Changing an antibody against a Rhizobium MalT-like TPR protein

The target is a MalT-like TPR region domain-containing protein from an unclassified Rhizobium, possibly a single domain of it: MLAIASELAEAELWTLTALDYIAANGVSHGWTAMLHYNLGWTYYESGLYDQALICFRKDEKFQSVYGDSQTLKISRYAVVKTLRAMHNLNEAITLGRRVVEDAETAGDKAPFVCEELAECYATVGDYDMAAEFAARAYEVLSGNPVFVRDESERLAKLATLRRFIQPLDHCCLLPPAS

The starting antibody Fv, with heavy and light chains each numbered sequentially, is: VH: QVQLVQSGAEVKKPGASVKVSCKASGYNITHYYIHWVRQAPGQGLEYMGWINPALGITNYAQKFQGRVTMTRDTSISTVYMEVRRLRSDDTAVYYCATGDLTNSVWGQGTLVTVSS VL: DIVMTQSPSSLSASVGDRVTITCRASQNIGNDLHWYQHEPGKAPKLLIYAANFLYGGVTSRFSGSGSGTDFTLTISTLQPEDFATYYCLQNLSSILTFGGGTKVDIK

Predicted structure:
């Protein structure tokens, strides 16, 4: 199996061959989900975001039925992240908000989806919503010693975004579009 | 090519902890789960859990809950597995493996010996 | 966690023998059952995936059968390189579990 190989064509061929064999039985399997997840990242790193999205959606579907709360969060994060990379910001926001709402209903947090939402909202210029989701991500991630040690730039960006910053303060060298 | 290279053998006393490293090369470590498996002398393979290096999210087999911590440093393409409060029955060879274990890329193994 | 019960734990066989190894899951796992060969000092090698599909490059003297809870690995004509320990593995759950293993020794 070459799904984690650095060469896209070999990884794609062997993964699709394995999926074809599995699909002949008409059953979705845990191995099939993992193959789609791995191939999705191969496509993502090559900039083939539409193909990556198809793969991650298949993994998400499997995890929603057979997975646990952690594998489901991982699959949905991959979908939201890919949608943002495609500049499909409306769909990324729609899915990301649903994931956060579902997590809150279950008494759980989705800090990485909140981080993606903050980036989406900042990109579209909705700094109030960017600040809200950045604050929610920061609250959880700033309490994680491994994240604080290893991802200090991401944490600093969340810290900045989580404050509501008036356009003059936020863009001292770049005035607001208005 | 894809490789997983683990840290060297360790000898520990009961009650101590051990931290085994697993360094990936030939692929982006953030893309795939890393699984940890051990084998005690004369015993079968025992699954310990996984880490997703992109998010740092982990899940552990029930036996290891509360004693095992998996972490990563993506800047050096490395994951770590730590076992705390070691007992003599933690003596084993510890392996990391990529993906879903159906892709046969495994680390070379790390012998951890726990003796008084 | 899903418990995998594998039997026998060991067996002795001669080159040319037919070998059968069984694995039982504590719950229905469909065909999310895989068979591995493990030689001391080497990484486990995938033989059969999804209960009965040969992994690429694996000889057809290996075959798998079963679904749900009961699974079988068969080696039709044992060869010198087949003396190893064999494991079943389930991956329906993200917490994977191995069977206890079956050591195949020279008679």
């Amino acid at each position: 199996m070459l799904a984690i190989a650095s060469e896209l064509a070999e990884a794609e061929l062997w993964t699709l061959t394995a999926l074809d064999y599995i699909a002949a039985n008409g059953v979705s399997h845990g191995w099939t989900a993992m193959l789609h997840y791995n191939l999705g990242w191969t496509y993502y790193e090559s900039g083939l975001y539409d193909q990556a999205l198809i793969c991650f959606r298949k993994d998400e579907k499997f995890q929603s039925v057979y997975g646990d709360s952690q594998t489901l969060k991982i699959s949905r994060y991959a979908v939201v992240k890919t949608l943002r990379a495609m500049h499909n910001l409306n769909e990324a926001i729609t899915l990301g908000r649903r994931v956060v709402e579902d997590a809150e209903t279950a008494g759980d947090k989705a800090p990485f989806v909140c981080e993606e939402l903050a980036e989406c909202y900042a990109t579209v210029g909705d700094y109030d919503m960017a600040a809200e989701f950045a604050a929610r991500a920061y609250e959880v991630l700033s309490g994680n010693p491994v994240f604080v040690r290893d991802e200090s730039e991401r944490l600093a960006k969340l810290a900045t975004l989580r404050r509501f910053i008036q356009p003059l303060d936020h863009c001292c060298l770049l005035p607001p579009a208005s | 090519q894809v490789q997983l290279v683990q840290s060297g053998a360790e000898v520990k006393k009961p009650g101590a902890s051990v931290k085994v490293s697993c360094k990936a090369s030939g692929y982006n470590i953030t893309h795939y789960y890393i699984h940890w498996v051990r084998q005690a002398p004369g015993q079968g393979l025992e699954y310990m859990g996984w880490i997703n290096p992109a998010l740092g999210i982990t899940n552990y087999a029930q036996k290891f809950q509360g004693r095992v911590t998996m972490t990563r440093d993506t800047s050096i393409s490395t994951v770590y597995m730590e076992v705390r409060r070691l007992r003599s029955d933690d003596t084993a060879v510890y392996y990391c493996a990529t993906g879903d274990l159906t892709n046969s890329v495994w680390g070379q193994g790390t012998l951890v010996t726990v003796s008084s | 966690d899903i418990v995998m019960t594998q039997s026998p734990s060991s067996l002795s066989a001669s080159v040319g023998d037919r070998v059968t190894i069984t694995c039982r899951a504590s719950q229905n796992i469909g065909n999310d059952l895989h068979w591995y060969q493990h030689e001391p000092g080497k990484a486990p090698k995938l033989l059969i995936y999804a209960a009965n599909f040969l992994y690429g490059g694996v000889t057809s003297r290996f075959s798998g059968s079963g679904s749900g809870t009961d699974f079988t690995l068969t080696i039709s004509t044992l060869q010198p390189e087949d003396f190893a320990t064999y494991y079943c593995l389930q991956n329906l759950s993200s917490i994977l579990t191995f069977g206890g293993g079956t050591k195949v020794d020279i008679k």

All structures and binding outcomes here are computer predictions, not measurements.

Problem: What happens with heavy Y33→I in CDR-H1 and light F53→R in CDR-L2?

Solution: The mutant is predicted to bind far more weakly, and has no reliable modelled pose. Heavy Y33 had rested against target M34, Y37 and I74, and light F53 against target Y21 and N25. Losing either aromatic ring could be responsible.

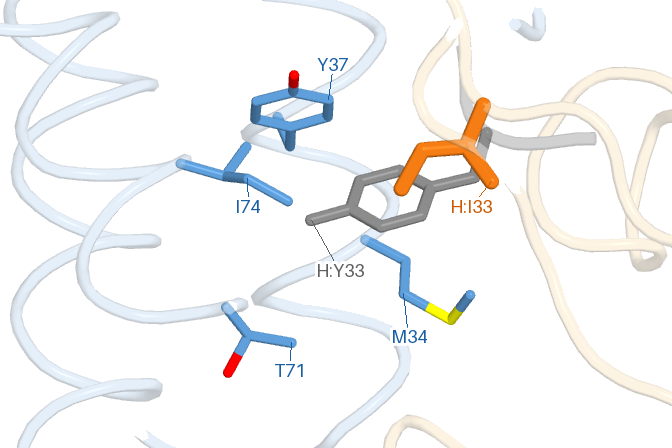
Heavy Y33→I near target M34, Y37, T71 and I74, with the old side chain gray, the new one orange and target residues blue. Throughout, dashed lines are the polar contacts of just the one model drawn; some don't hold up in repeat predictions, and the text doesn't count them.

Problem: How does the starting sequence respond to light Y55→F in CDR-L2 and light S94→N in CDR-L3?

Solution: The pair is predicted to weaken binding. Light 55 has no lasting contact either way, and asparagine keeps serine's hydrogen bond to target D68. Heavy W50 loses target Q70 while heavy D73 gains a salt bridge to target R149, so the contacts offer no clear explanation.

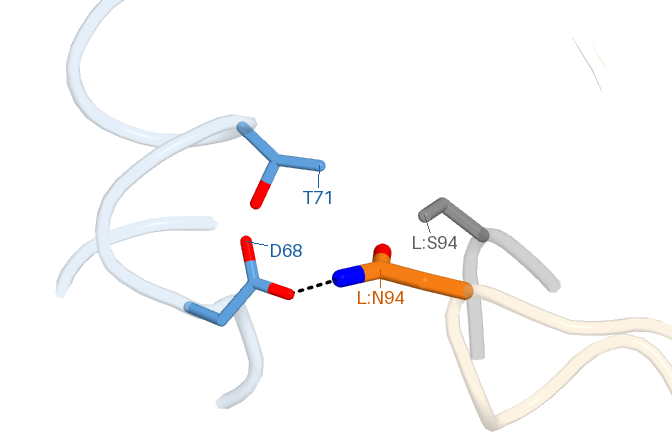
Light S94→N beside target D68 and T71.

Problem: What about heavy T102→I in CDR-H3 with light L96→Y in CDR-L3?

Solution: These changes are predicted to stabilize the complex, and the mutant becomes the parent sequence. Isoleucine lies against target W31 as threonine did, plausibly offering the indole a better nonpolar partner. The tyrosine just reaches target M34, where leucine had no steady contact. Light L92 also picks up target F62, and the heavy D73 salt bridge appears.

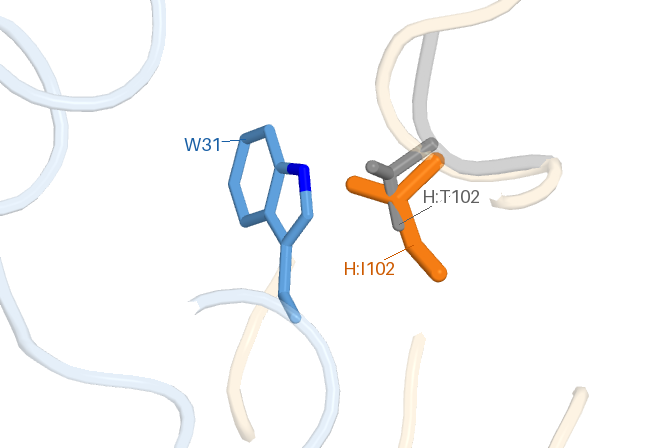
Heavy T102→I at target W31, with the old binder laid onto the new pose.

Problem: How do heavy I102→L and light N91→D, both in the third CDRs, compare with this parent sequence?

Solution: Predicted binding is essentially unchanged, and neither is kept. Leucine still meets target W31, suggesting that either isomer serves. Light 91 only grazes target G30 and W31, whether neutral or charged.

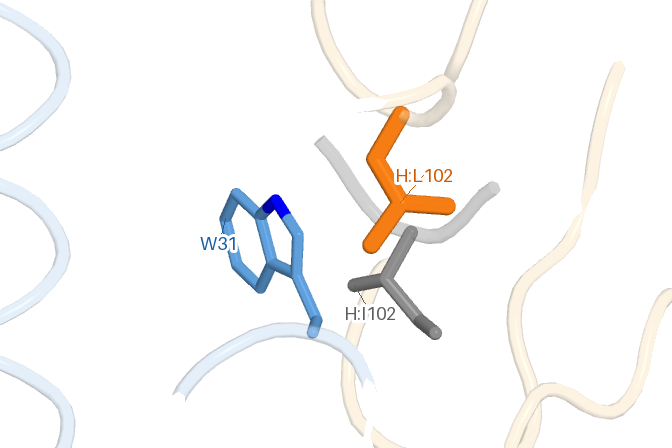
Heavy I102→L at target W31.

Problem: What follows from heavy W50→L in CDR-H2 and light D32→S in CDR-L1?

Solution: Binding is predicted to weaken sharply, and no dependable pose emerges. Heavy W50 had covered target Q70, T71 and I74, while light D32 hydrogen-bonded to the backbone of target G30. The shorter replacements may fail to reach these partners, though their effects cannot be separated.

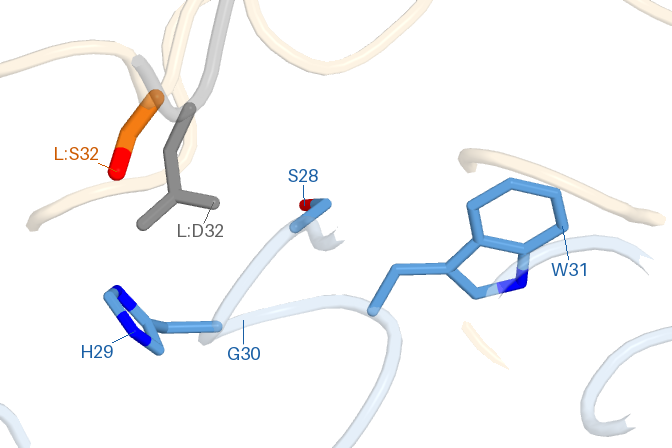
Light D32→S near target S28, H29, G30 and W31, with the mutant laid onto the earlier pose.

Problem: How does heavy D100→G in CDR-H3 fare alongside light D32→Y?

Solution: This mutant is predicted to destabilize the complex greatly. Glycine gives up the aspartate's hydrogen bond to target W31 and its packing with W31 and M34. The tyrosine keeps the bond to target G30 and adds contacts with W31 and F62, but light L92 loses F62. A bulky ring may crowd this corner despite touching more of it.

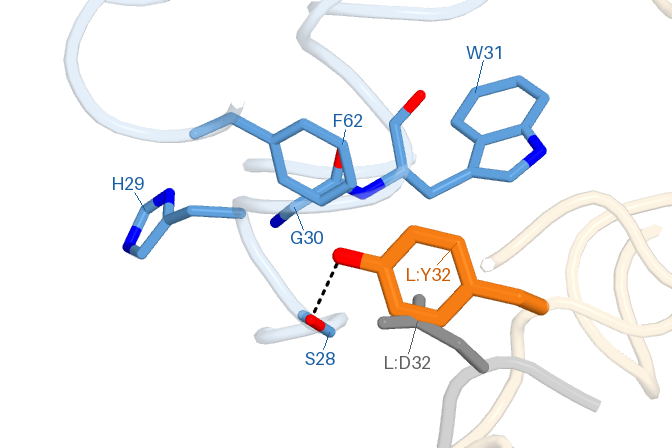
Light D32→Y among target S28, H29, G30, W31 and F62.

Problem: What do heavy Y33→V and, in CDR-H3, heavy S104→F do?

Solution: Much weaker binding is predicted. Valine retains target Y37 but loses M34 and I74, and phenylalanine drops serine's faint contact with target W14. The pose shifts, with heavy W50 leaving target Q70 and T71. The ring at heavy 33 may help seat its neighbours.

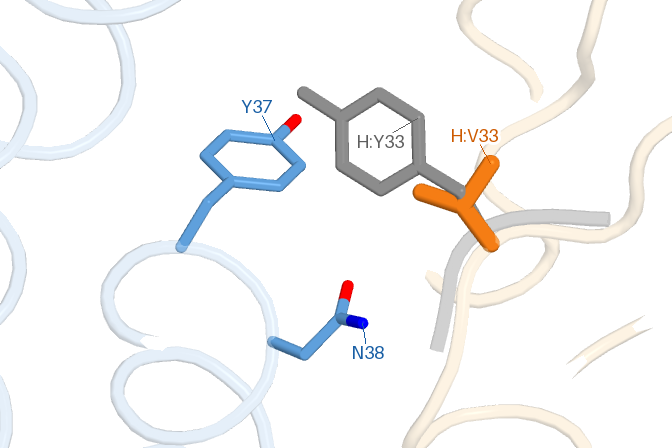
Heavy Y33→V near target Y37 and N38, with the old binder laid onto the new pose.

Problem: What if heavy D100→G is paired with light I95→L in CDR-L3?

Solution: The mutant is predicted to bind more tightly and becomes the parent sequence. Glycine trades the aspartate's contacts for a faint touch on target L35 and N38, and light 95 stays clear of the target. The contacts do not explain the gain, though removing a charge beside nonpolar target W31 and M34 may help. The result also points to light D32→Y as the likelier cause of the earlier loss.

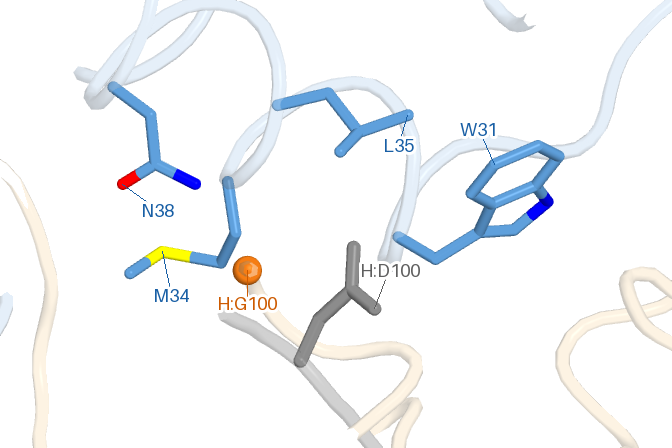
Heavy D100→G near target W31, M34, L35 and N38.

Problem: What is the effect of heavy L55→F in CDR-H2 with heavy I102→V?

Solution: Together they are predicted to weaken binding substantially. Phenylalanine meets the same target residues as leucine: I74, Y77 and F112. Valine, one carbon shorter than isoleucine, loses target W31. That lost packing may matter, as may a poorer fit of the larger ring.

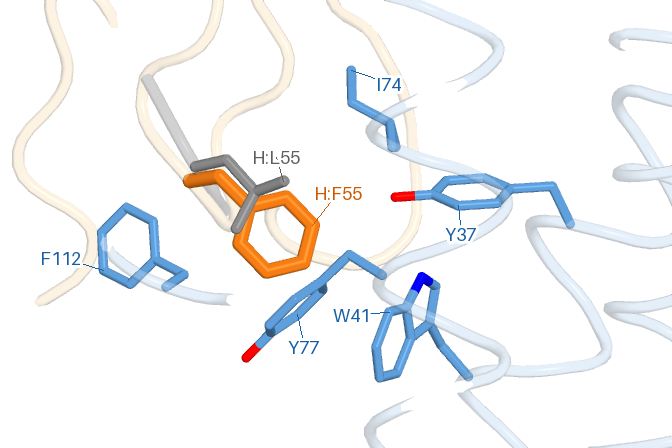
Heavy L55→F among target Y37, W41, I74, Y77 and F112.

Problem: Where do heavy Y33→G and heavy S104→N lead?

Solution: The complex is predicted to be far less stable. Glycine loses all the tyrosine's packing, and asparagine no longer brushes target W14. Heavy W50 also loses target Q70, and heavy L55 loses target I74. All three replacements of heavy Y33 accompany large losses, which suggests the ring matters, although none is tested alone.

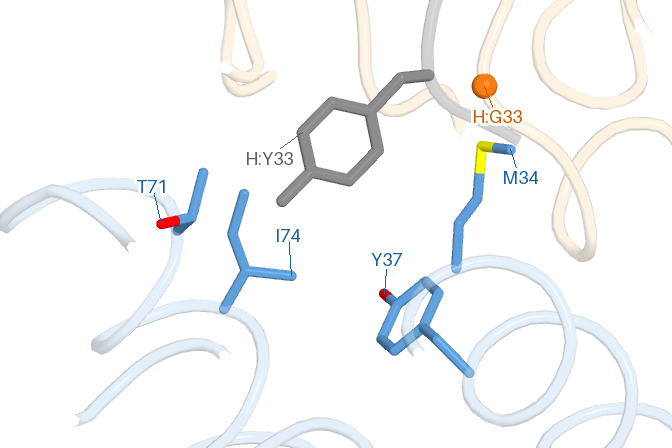
Heavy Y33→G near target M34, Y37, T71 and I74.

Problem: How about heavy I57→F in CDR-H2 and heavy L101→M in CDR-H3?

Solution: The prediction is a large destabilization of the complex. Phenylalanine keeps target I74 but exchanges Q70 for K73 and F112. Methionine only skims target W31 and L35, whereas leucine sat firmly against W31. Both changes stay hydrophobic, so shape probably matters here.

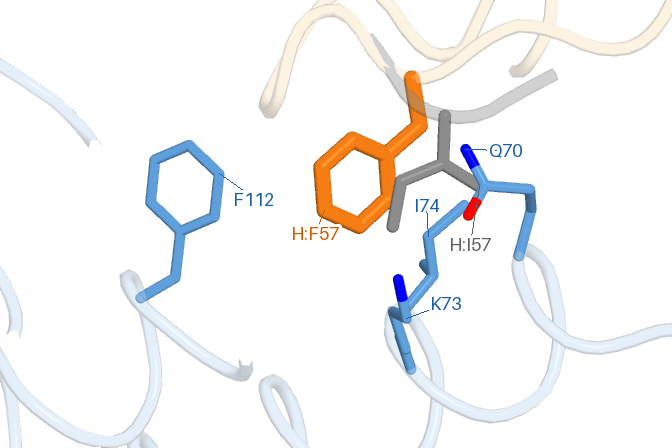
Heavy I57→F among target Q70, K73, I74 and F112.

Problem: What comes of light N31→M in CDR-L1 with light Y55→L?

Solution: This mutant is predicted to bind more weakly. Methionine settles against target H29, where asparagine had only brushed V27 and S28. Leucine loses the tyrosine's marginal contact with target W14, and light F53 loses target N25. These small differences leave the cause uncertain.

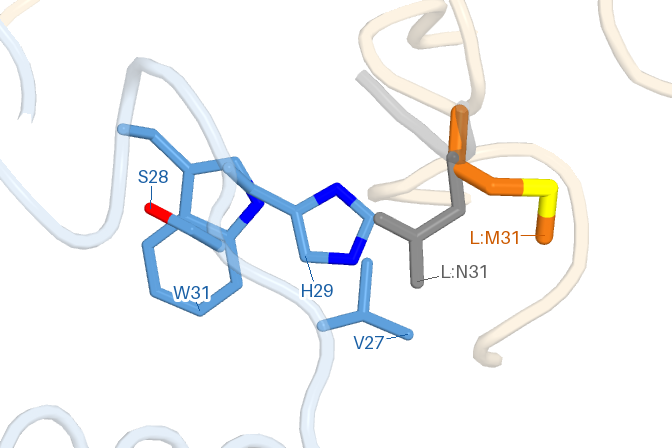
Light N31→M near target V27, S28, H29 and W31.

Problem: What happens when heavy G99→L in CDR-H3 joins light N91→T?

Solution: The changes are predicted to strengthen binding, and both enter the parent sequence. Heavy 99, previously without a steady contact, now hydrogen-bonds to target W31 through its backbone. Threonine packs against W31, which asparagine hardly reached. The pose shifts: heavy I102 moves from target W31 to L35, heavy I57 gains target K73, and the heavy H31 backbone bonds to target N38. A snugger fit around the target tryptophan is a plausible reason.

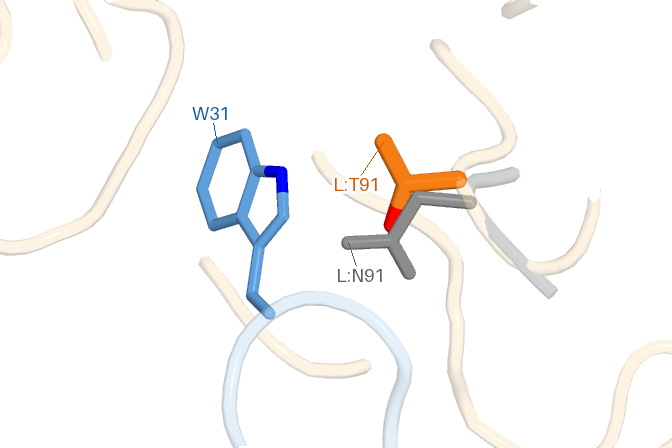
Light N91→T at target W31.

Problem: How does this parent sequence take heavy L55→V and, in CDR-L2, light G56→D?

Solution: Weaker binding is predicted. Valine holds target Y77 and F112 but no longer reaches I74, and aspartate loses glycine's slight contact with target W14. With both a larger and a smaller residue at heavy 55 appearing in weaker mutants, leucine may be the best fit.

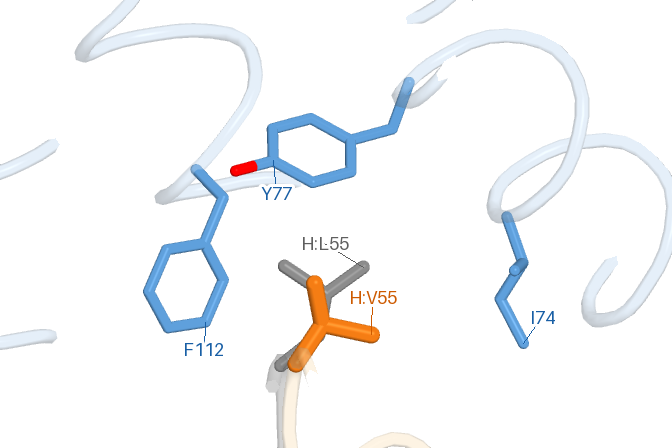
Heavy L55→V beside target I74, Y77 and F112.

Problem: What results from heavy N28→L in CDR-H1 and light N31→T?

Solution: Predicted binding stays about level, so the parent sequence remains. Leucine swaps a hydrogen bond to target E45 for packing against target I4, while threonine replaces packing on target H29 with hydrogen bonds to it. The exchanges may each be neutral or may cancel.

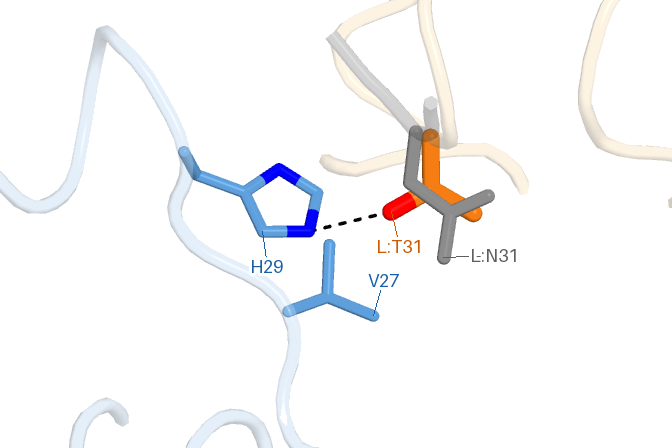
Light N31→T beside target V27 and H29.

Problem: What do heavy Y27→V in CDR-H1 and heavy G100→V bring?

Solution: The complex is predicted to be about as stable as before, and neither change is kept. Heavy 27 loses target I4, while heavy 100 goes from grazing target W31 to resting on M34 and L35. In the shifted pose, heavy L101 gains target A18 and I22, but heavy I102 loses target L35. Gains and losses appear to balance.

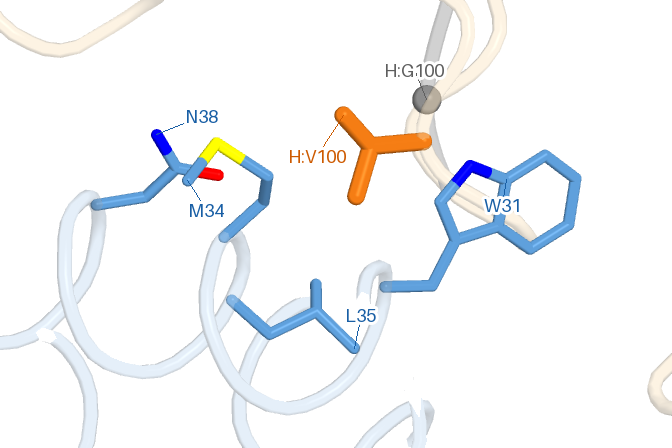
Heavy G100→V near target W31, M34, L35 and N38.

The best design carries heavy G99→L, D100→G and T102→I with light N91→T, I95→L and L96→Y. It is predicted to bind far more tightly than the start, with a confidently modelled interface. Its sequence is: VH: QVQLVQSGAEVKKPGASVKVSCKASGYNITHYYIHWVRQAPGQGLEYMGWINPALGITNYAQKFQGRVTMTRDTSISTVYMEVRRLRSDDTAVYYCATLGLINSVWGQGTLVTVSS VL: DIVMTQSPSSLSASVGDRVTITCRASQNIGNDLHWYQHEPGKAPKLLIYAANFLYGGVTSRFSGSGSGTDFTLTISTLQPEDFATYYCLQTLSSLYTFGGGTKVDIK

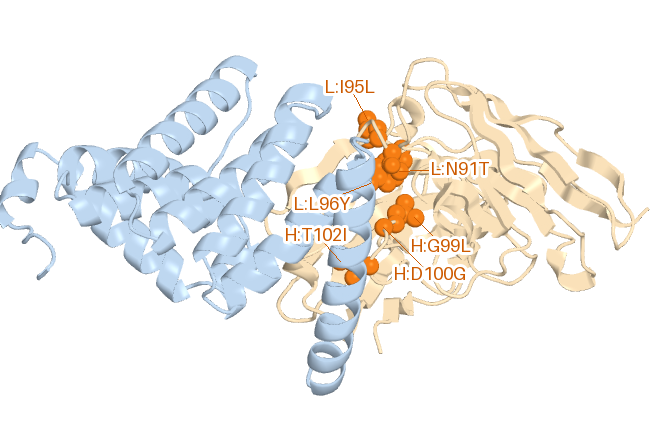
The final complex, with the target pale blue, the binder pale orange and the changed side chains as orange spheres.

The predictions favor a close, largely uncharged pocket around target W31. Heavy L101 and light H34, L46, Y49 and T91 pack against it, while light Y96 and the heavy L99 backbone supply hydrogen bonds. Nearby, heavy 102 seems to suit isoleucine or leucine, and heavy 100 accepts glycine or valine. All the retained changes lie in the two CDR3 loops, and they arrive in pairs, so none earns sole credit.

Around target I74, the predictions favor aromatic heavy Y33 and W50 with branched aliphatic heavy L55 and I57, which together also cover target M34, Y37, Q70, Y77 and F112. Polar contacts complete the modelled interface: heavy N28 and H31 to target E45, heavy N52 to target Y37, heavy N59 and light S94 to target D68, and light D32 to the target G30 backbone.

The changes to avoid, judging from these paired predictions, are shrinking heavy Y33 or W50, putting phenylalanine at heavy 55 or 57, shortening heavy 55 or 102 to valine, and replacing light D32 or F53. Extra bulk and extra contacts alone do not ensure tighter predicted binding.